# Mutations in a nanobody designed against the putative mRNA interferase YoeB

Target, putative mRNA interferase YoeB from Longimicrobium: MEKKPGRTRSGEDAAESPVIDRALIEKRFRMDLLFWISTEPRTALRILKLVEEVIRTPFHGQGKPEALRHDQRGVWARRITEEHRLTYYFVSRQICFAAARYHYR

Starting nanobody, numbered sequentially along the chain: QVQLQESGGGLVQPGGSLRLSCAASGLTSSDYLMSWYRQAPGKERELVATTDVDSGFTQYADSVKGRFTISRDNAKNTVSLQMNSLKPEDTAVYYCNLFLLRGSRLYFYWGQGTQVTVSS

Structure prediction before any mutation:
């Protein structure tokens, strides 16, 4: 699987761990994630699972990936629970996570 | 930069146990989560267990609850995964992962992976 882009099987050099996945975050996302870590660890775990998956495959996977419309065109959502959504969008080939609590605000 | 090295994988019979270890090196703060992920052939990578460095918060995937225990070594940036009552379904490459938030970014750092095979 090329999901770990820094590691190749042709490279037998393991001196450094070159695989780093990264994304941008808004302040709202940081606050939402910290809220879940402190109040509902099961939800925090699901958010981490979804974030990892979004970085790897932004348009397919768990949580019913959905492109939002109208005022939120360009924003994607994944279902955390019935009440809560993980939202993200793209800036210069990078993913930016916007929120991880409530339906869109 | 941050590097992660796993160890402790191997071949074990069903019902057996293994202990995985992951050592982190490089620039660190106390604002990170360490996790174990696994990936079986032909399957998607899945989150197995997570621990918070500061609070001792831990969480497990439902499929491993009661059988796996994540723990942290106080003296080092090292986490372990004690895996008991192993099943053939636990066969996978296990990856250590470090998640952190820094400024306006998030990062996942990945180890090289260690093979766990439950067979016979």
């Amino acid at each position: 699987m090329e999901k770990k882009p820094g590691r190749t099987r042709s490279g037998e050099d393991a001196a450094e761990s070159p695989v780093i996945d990264r994304a941008l975050i808004e302040k709202r996302f940081r606050m939402d994630l910290l809220f879940w870590i402190s109040t509902e660890p099961r939800t925090a775990l699901r958010i981490l699972k979804l974030v990892e998956e979004v970085i790897r495959t932004p348009f397919h996977g768990q949580g019913k990936p959905e492109a939002l419309r109208h005022d939120q065109r360009g924003v994607w959502a994944r279902r955390i629970t019935e009440e809560h959504r993980l939202t993200y969008y793209f800036v210069s080939r990078q993913i930016c996570f916007a929120a991880a609590r409530y339906h869109y605000r | 930069q941050v590097q992660l090295q796993e160890s402790g994988g191997g071949l074990v019979q069903p019902g057996g146990s293994l202990r995985l270890s992951c050592a982190a090196s490089g620039l660190t703060s106390s604002d990170y989560l360490m996790s174990w992920y696994r990936q079986a052939p032909g399957k998607e990578r899945e989150l197995v267990a997570t621990t918070d460095v500061d609070s001792g918060f831990t969480q497990y995937a439902d499929s491993v609850k009661g059988r796996f225990t994540i723990s942290r070594d106080n003296a080092k940036n090292t986490v372990s995964l004690q895996m008991n009552s192993l099943k053939p379904e636990d066969t996978a490459v296990y990856y250590c992962n470090l998640f952190l938030l820094r400024g306006s970014r998030l990062y996942f750092y990945w180890g090289q992976g260690t093979q766990v095979t439950v067979s016979s």

All structures were computed, and whether a mutation strengthened, weakened or preserved binding was predicted rather than measured.

## 1. Tyr109Thr

When introduced into the binder's CDR3, Tyr109Thr was predicted to impair binding severely. Tyr109 had rested against Ile20 on a target strand, and with threonine no reliable complex emerged. The short side chain probably could not cover that hydrophobic residue as the ring had.

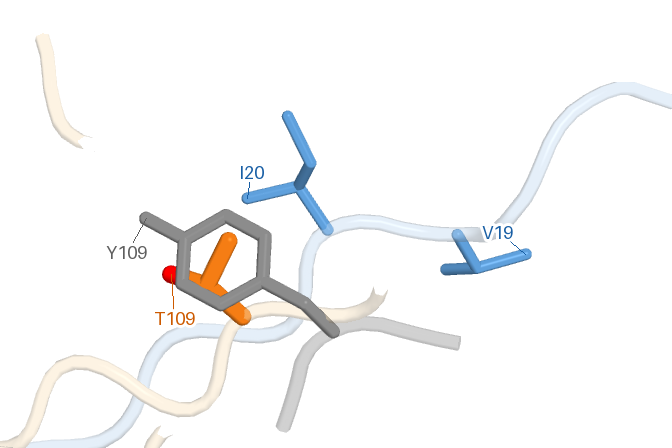
Tyr109Thr beside target Val19 and Ile20, with the old side chain gray, the new one orange and target residues blue. Only one of the repeated predictions is pictured each time, with dashes for its possible hydrogen bonds; the text goes by what most predictions agree on, which may be fewer bonds.

## 2. Tyr107Thr

The Tyr107Thr variant was predicted to bind more strongly than the starting design, and was carried forward. Both CDR3 side chains lay against the target's Arg22. Elsewhere, binder Phe57 reached target Ala44, while binder Arg105 lost its hydrogen bond to target Gln94. Threonine's preference for extended strands may have helped, but the contacts gave no clear explanation.

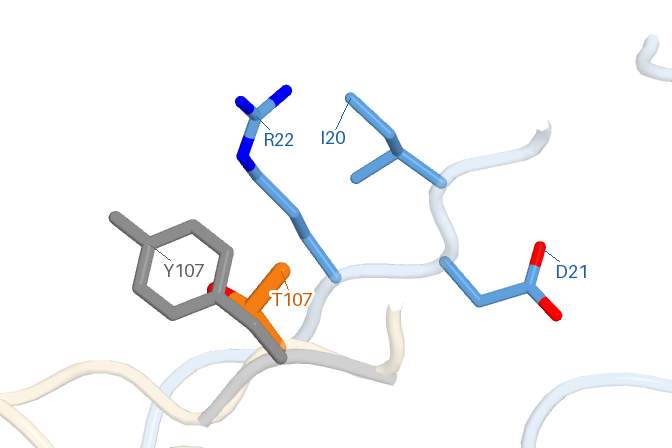
Tyr107Thr with target Ile20, Asp21 and Arg22.

## 3. Phe108Val

Set against the best design so far, Phe108Val fell far short in predicted binding. Valine kept this CDR3 position's backbone hydrogen bond to the target's Asp21 but lost the ring's packing against that residue and against Val51, Glu52 and Ile55 on a target helix. In this design, the backbone bond alone appeared insufficient.

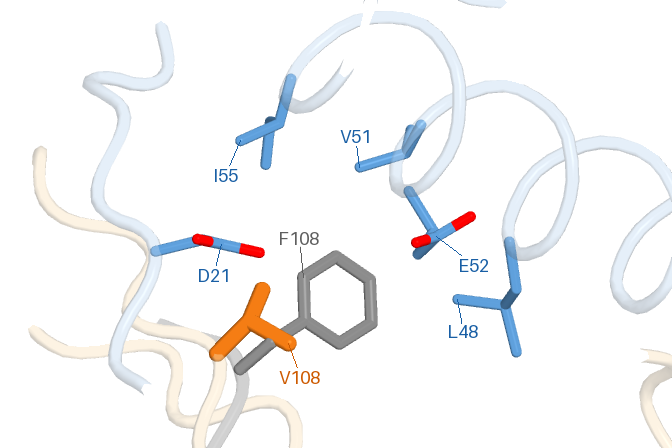
Phe108Val with target Asp21, Leu48, Val51, Glu52 and Ile55.

## 4. Leu101Met

Upon Leu101Met, the complex was predicted to form more readily, and the mutation was kept. In the preceding design, this CDR3 leucine had packed only against the target's Arg30. Methionine also reached target Ile25, Phe29, Leu33 and Leu34, suggesting that its longer, flexible chain fitted this largely hydrophobic patch better.

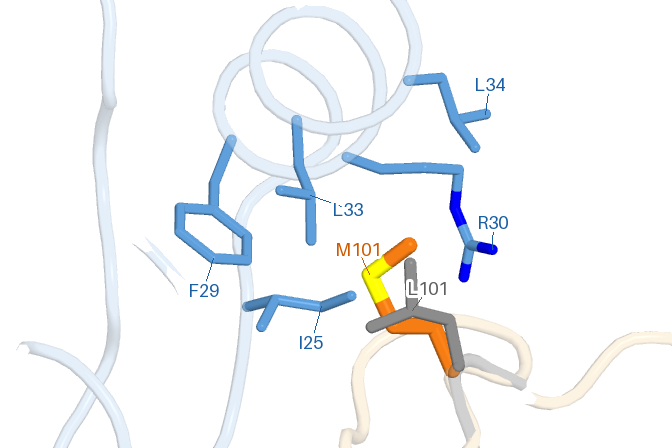
Leu101Met among target Ile25, Phe29, Arg30, Leu33 and Leu34.

## 5. Gln59Glu and Arg102Glu

Gln59Glu and Arg102Glu together made no real difference to predicted binding, and were not adopted. In CDR2, Glu59 retained contact with the target's Pro41, Arg42 and Leu45 and added a salt bridge to Arg42. In CDR3, Arg102 had only grazed target Arg30, and Glu102 found no lasting partner. Binder Asp31 paired with target Arg30, but binder Met101 lost target Phe29 and Leu34, so the new salt bridges may have been offset by poorer packing.

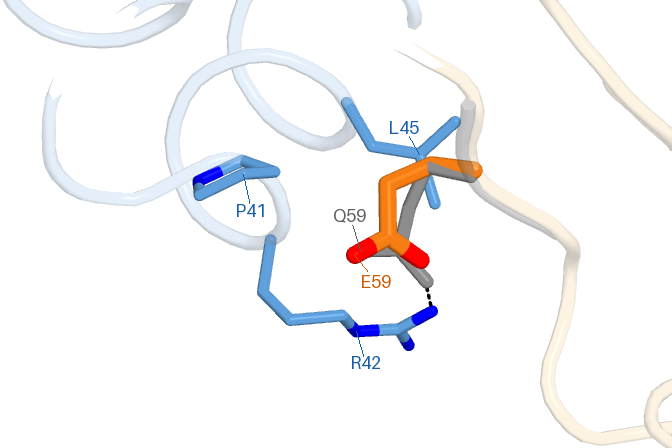
Gln59Glu with target Pro41, Arg42 and Leu45.

## 6. Arg105Gln

Introducing Arg105Gln had essentially no effect on predicted binding, so arginine stayed. Both CDR3 side chains merely brushed the target around Ala23, Leu24 and Ile25, suggesting that the positive charge contributed little.

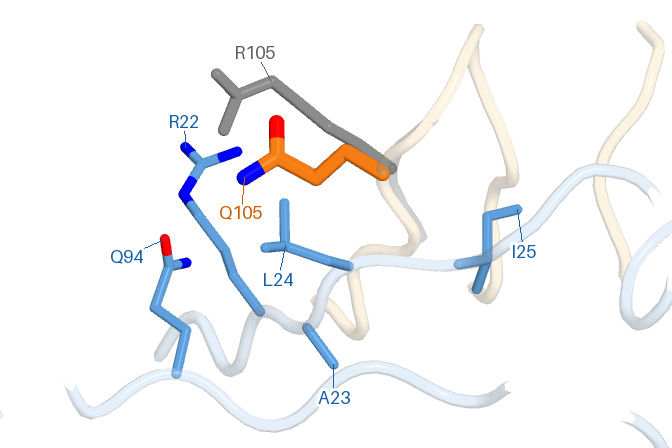
Arg105Gln near target Arg22, Ala23, Leu24, Ile25 and Gln94.

## 7. Phe57Leu and Phe99Tyr

The variant carrying Phe57Leu and Phe99Tyr was predicted to bind much more weakly than the best design so far. In CDR2, Leu57 kept the target's Ile37 but lost Pro41 and Ala44. In CDR3, Tyr99 kept target Leu48 but lost target Leu33. The salt bridge from binder Glu44 to target Arg56 also disappeared. Either the smaller leucine or the added hydroxyl could have disturbed the fit.

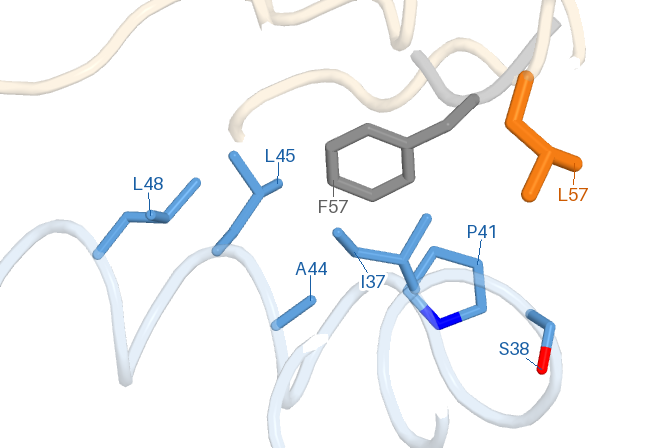
Phe57Leu with target Ile37, Ser38, Pro41, Ala44, Leu45 and Leu48.

## 8. Phe57Gln

Phe57Gln underperformed the best design so far in predicted binding. The ring had covered the target's Ile37, Pro41 and Ala44, whereas glutamine only skimmed Ile37 and Pro41. A polar amide was probably a poor substitute on this nonpolar helical surface.

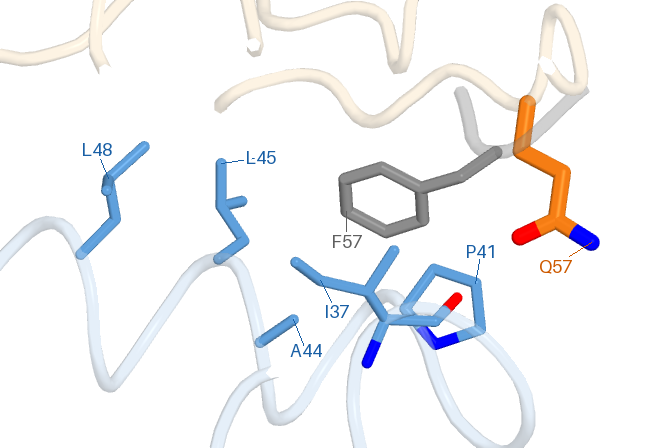
Phe57Gln with target Ile37, Pro41, Ala44, Leu45 and Leu48.

## 9. Phe99Tyr and Tyr109Pro

With Phe99Tyr and Tyr109Pro, the complex was predicted to form far less readily. Tyr99 again lost the target's Leu33, and Pro109 made only glancing contact with target Pro18 and Ile20. Proline may also have strained the strand between binder Phe108 and Trp110, which both hydrogen-bonded to the target's backbone. The two mutations' effects could not be separated.

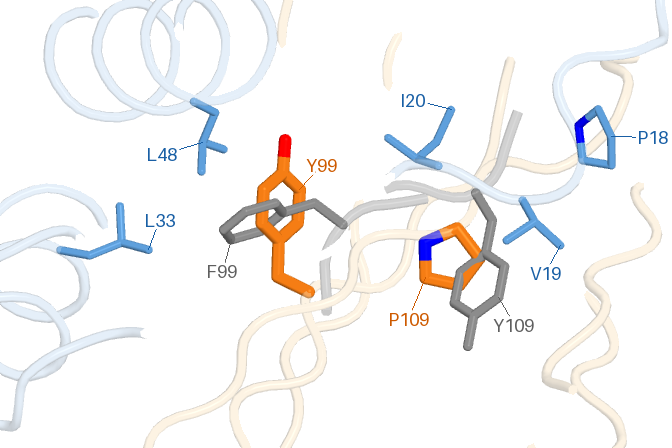
Phe99Tyr and Tyr109Pro with target Pro18, Val19, Ile20, Leu33 and Leu48.

## 10. Thr107Ser and Tyr109Phe

Thr107Ser and Tyr109Phe left the binder's predicted affinity about the same, and neither was retained. Serine, like threonine in this model, lay loosely along the target's Ile20, Asp21 and Arg22. Phe109 preserved the packing against target Ile20, consistent with the ring mattering more than its hydroxyl.

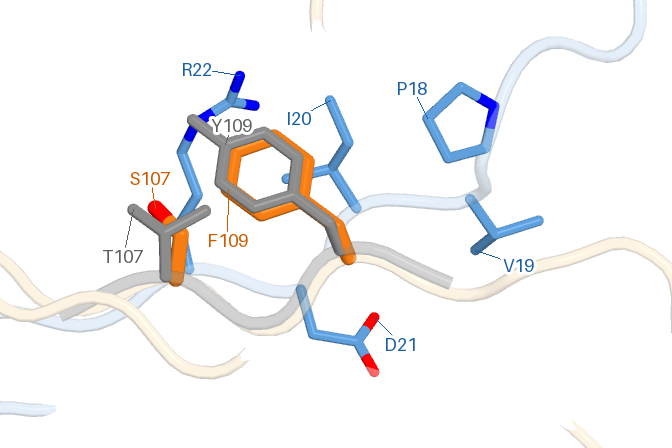
Thr107Ser and Tyr109Phe with target Pro18, Val19, Ile20, Asp21 and Arg22.

## 11. Leu33Ala and Met101Phe

When introduced together, Leu33Ala and Met101Phe were predicted to impair binding greatly, and no dependable binding mode was found. The binder's Leu33, in CDR1, had contacted target Leu48, while Met101 had filled the patch around target Phe29. Alanine may have left a gap, or the rigid ring may have been unable to follow methionine's path.

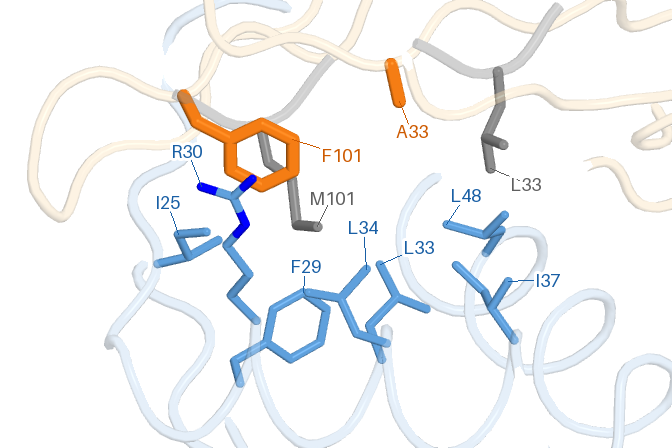
Leu33Ala and Met101Phe with target Ile25, Phe29, Arg30, Leu33, Leu34, Ile37 and Leu48.

## 12. Phe99Arg

The Phe99Arg variant was predicted to bind far less strongly than the best design so far. Phenylalanine had bridged the target's Leu33 and Leu48. With arginine the binder docked differently, forming a salt bridge to target Glu26 and leaning on target Tyr89. The original hydrophobic site probably could not accommodate a charge.

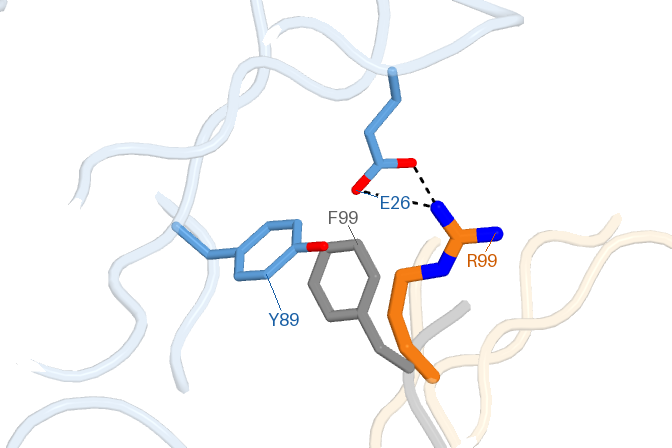
Phe99Arg with target Glu26 and Tyr89, the old binder laid onto the new pose.

## 13. Ser55Gly and Ser104Gly

Ser55Gly and Ser104Gly together outperformed the best design so far in predicted binding, and both were carried forward. In CDR2, Gly55 gave up a faint contact with the target's Ile37. In CDR3, Gly104 kept the backbone hydrogen bond to target Ile25. Binder Thr107 settled against target Arg22, though other contacts were lost. Glycine may have eased the loop turns, but the contacts did not explain the gain, and neither mutation was tested alone.

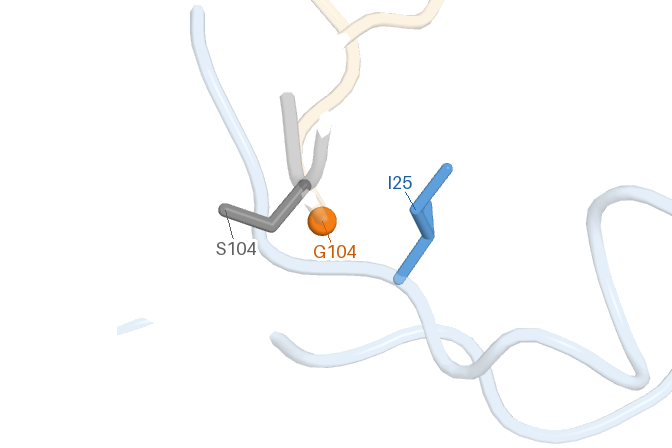
Ser104Gly beside target Ile25.

## 14. Phe99Glu

Upon Phe99Glu, the complex was predicted to form much less readily, with no credible arrangement of the two proteins. A carboxylate between the target's Leu33 and Leu48 would shed water without gaining a partner. Together with the arginine result, this suggested that the site rejected either charge.

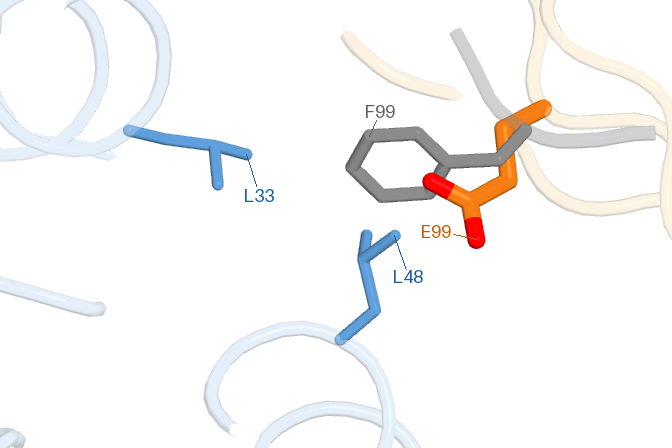
Phe99Glu with target Leu33 and Leu48, the variant laid onto the earlier design's pose.

## 15. Phe57Glu and Phe108His

Phe57Glu and Phe108His made predicted binding far worse, and the binder could not be placed reliably. Phe57 had covered the target's Ile37, Pro41, Ala44 and Leu48, and Phe108 had sat against target Val51 and Ile55. Both mutations brought polar groups to nonpolar surfaces, so either could have been responsible.

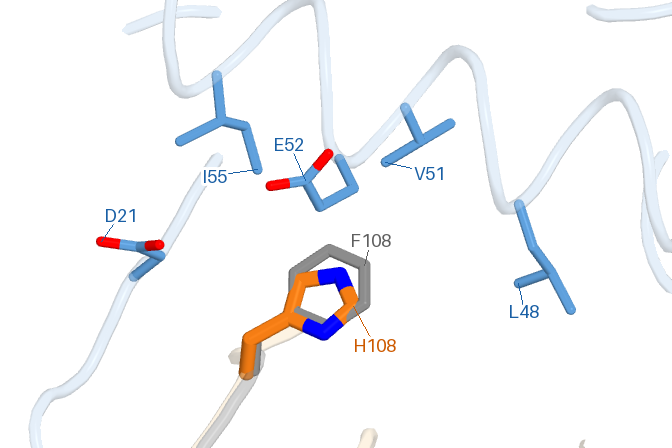
Phe108His with target Asp21, Leu48, Val51, Glu52 and Ile55, the variant laid onto the earlier design's pose.

## 16. Met101Ser and Phe108Asp

Introducing Met101Ser and Phe108Asp sharply reduced predicted binding and left no convincing complex. Serine was probably too short and polar for the patch around the target's Phe29, while aspartate would have placed a negative charge near target Asp21 and Glu52. Their separate costs remained unknown.

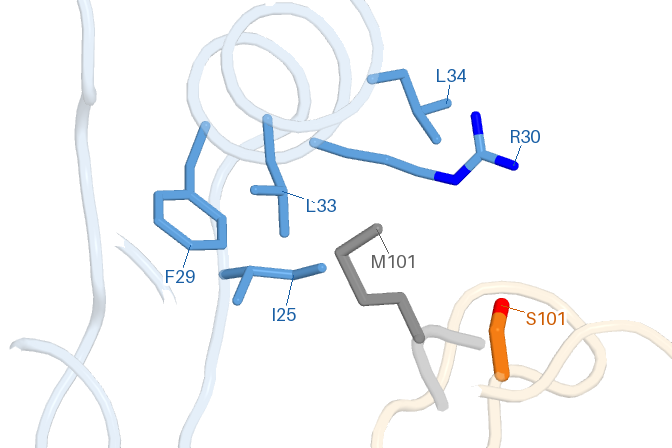
Met101Ser with target Ile25, Phe29, Arg30, Leu33 and Leu34, the variant laid onto the earlier design's pose.

## 17. Tyr109Phe

The Tyr109Phe variant was predicted to bind about as strongly as the best design so far, and tyrosine stayed. Either ring rested on the target's Ile20. Given the threonine result in trial 1, the ring appeared important and the hydroxyl dispensable.

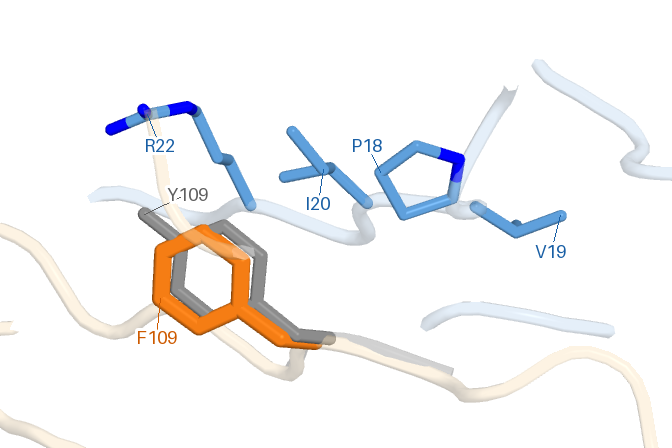
Tyr109Phe with target Pro18, Val19, Ile20 and Arg22.

## 18. Phe108Val

Phe108Val this time roughly matched the best design so far in predicted binding, and was not adopted. As in trial 3, valine kept the backbone bond to the target's Asp21 and lost the packing against Val51, Glu52 and Ile55. The binder had since acquired Met101, Gly55 and Gly104, which may have reduced its reliance on the ring, although the contacts did not show how.

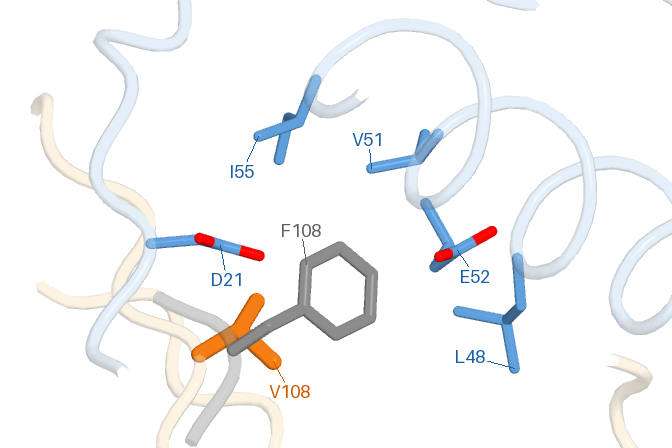
Phe108Val with target Asp21, Leu48, Val51, Glu52 and Ile55.

## 19. Thr50Asn

With Thr50Asn, the complex was predicted to form far less readily. This CDR2 threonine had only lightly touched the target's Leu45 and Leu48, and asparagine brushed Leu45 alone. However, binder Leu33 and Phe57 both lost target Leu48, and binder Tyr37 lost target Glu52. Thr50 may therefore have mattered by positioning its neighbors.

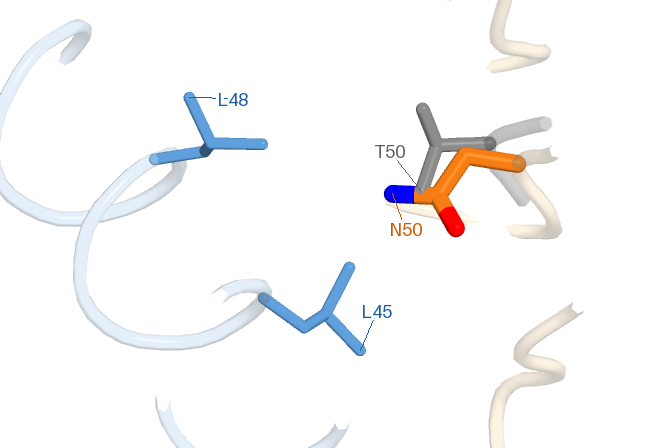
Thr50Asn with target Leu45 and Leu48.

## What this target wants from a binder

The best design overall came from trial 13, combined Ser55Gly, Leu101Met, Ser104Gly and Tyr107Thr, and was predicted to bind far better than the start.

Final sequence: QVQLQESGGGLVQPGGSLRLSCAASGLTSSDYLMSWYRQAPGKERELVATTDVDGGFTQYADSVKGRFTISRDNAKNTVSLQMNSLKPEDTAVYYCNLFLMRGGRLTFYWGQGTQVTVSS

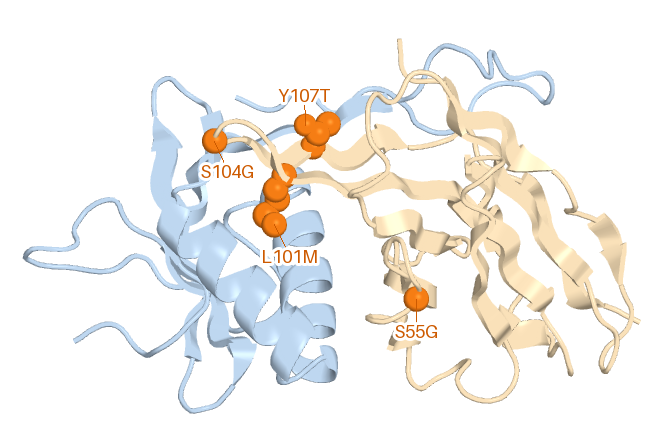
The final complex, with the target pale blue, the binder pale orange and side chains that differ from the start as orange spheres.

The predictions favored a binder running alongside the target's strand, with backbone hydrogen bonds from binder Gly104, Leu106, Phe108 and Trp110 to target Ile25, Ala23, Asp21 and Val19. Leu106, Trp110 and the framework salt bridges to target Glu52 and Arg56 were never varied.

Among side chains, they favored hydrophobic coverage: Phe57 over target Ile37 and Pro41, Phe99 between target Leu33 and Leu48, flexible Met101 near target Phe29, and an aromatic ring at binder position 109 over target Ile20. At binder position 108, phenylalanine was the safer choice, since valine was tolerated only in the later design. Threonine suited positions 50 and 107, and the glycines at 55 and 104 helped as a pair.

The predictions argued against charge at binder position 99, polar residues at 57, threonine at 109 and asparagine at 50. Tyrosine at 99 and polar residues at 101 or 108 fared badly too, though only in combinations. Charge changes at binder positions 59, 102 and 105 brought no predicted gain.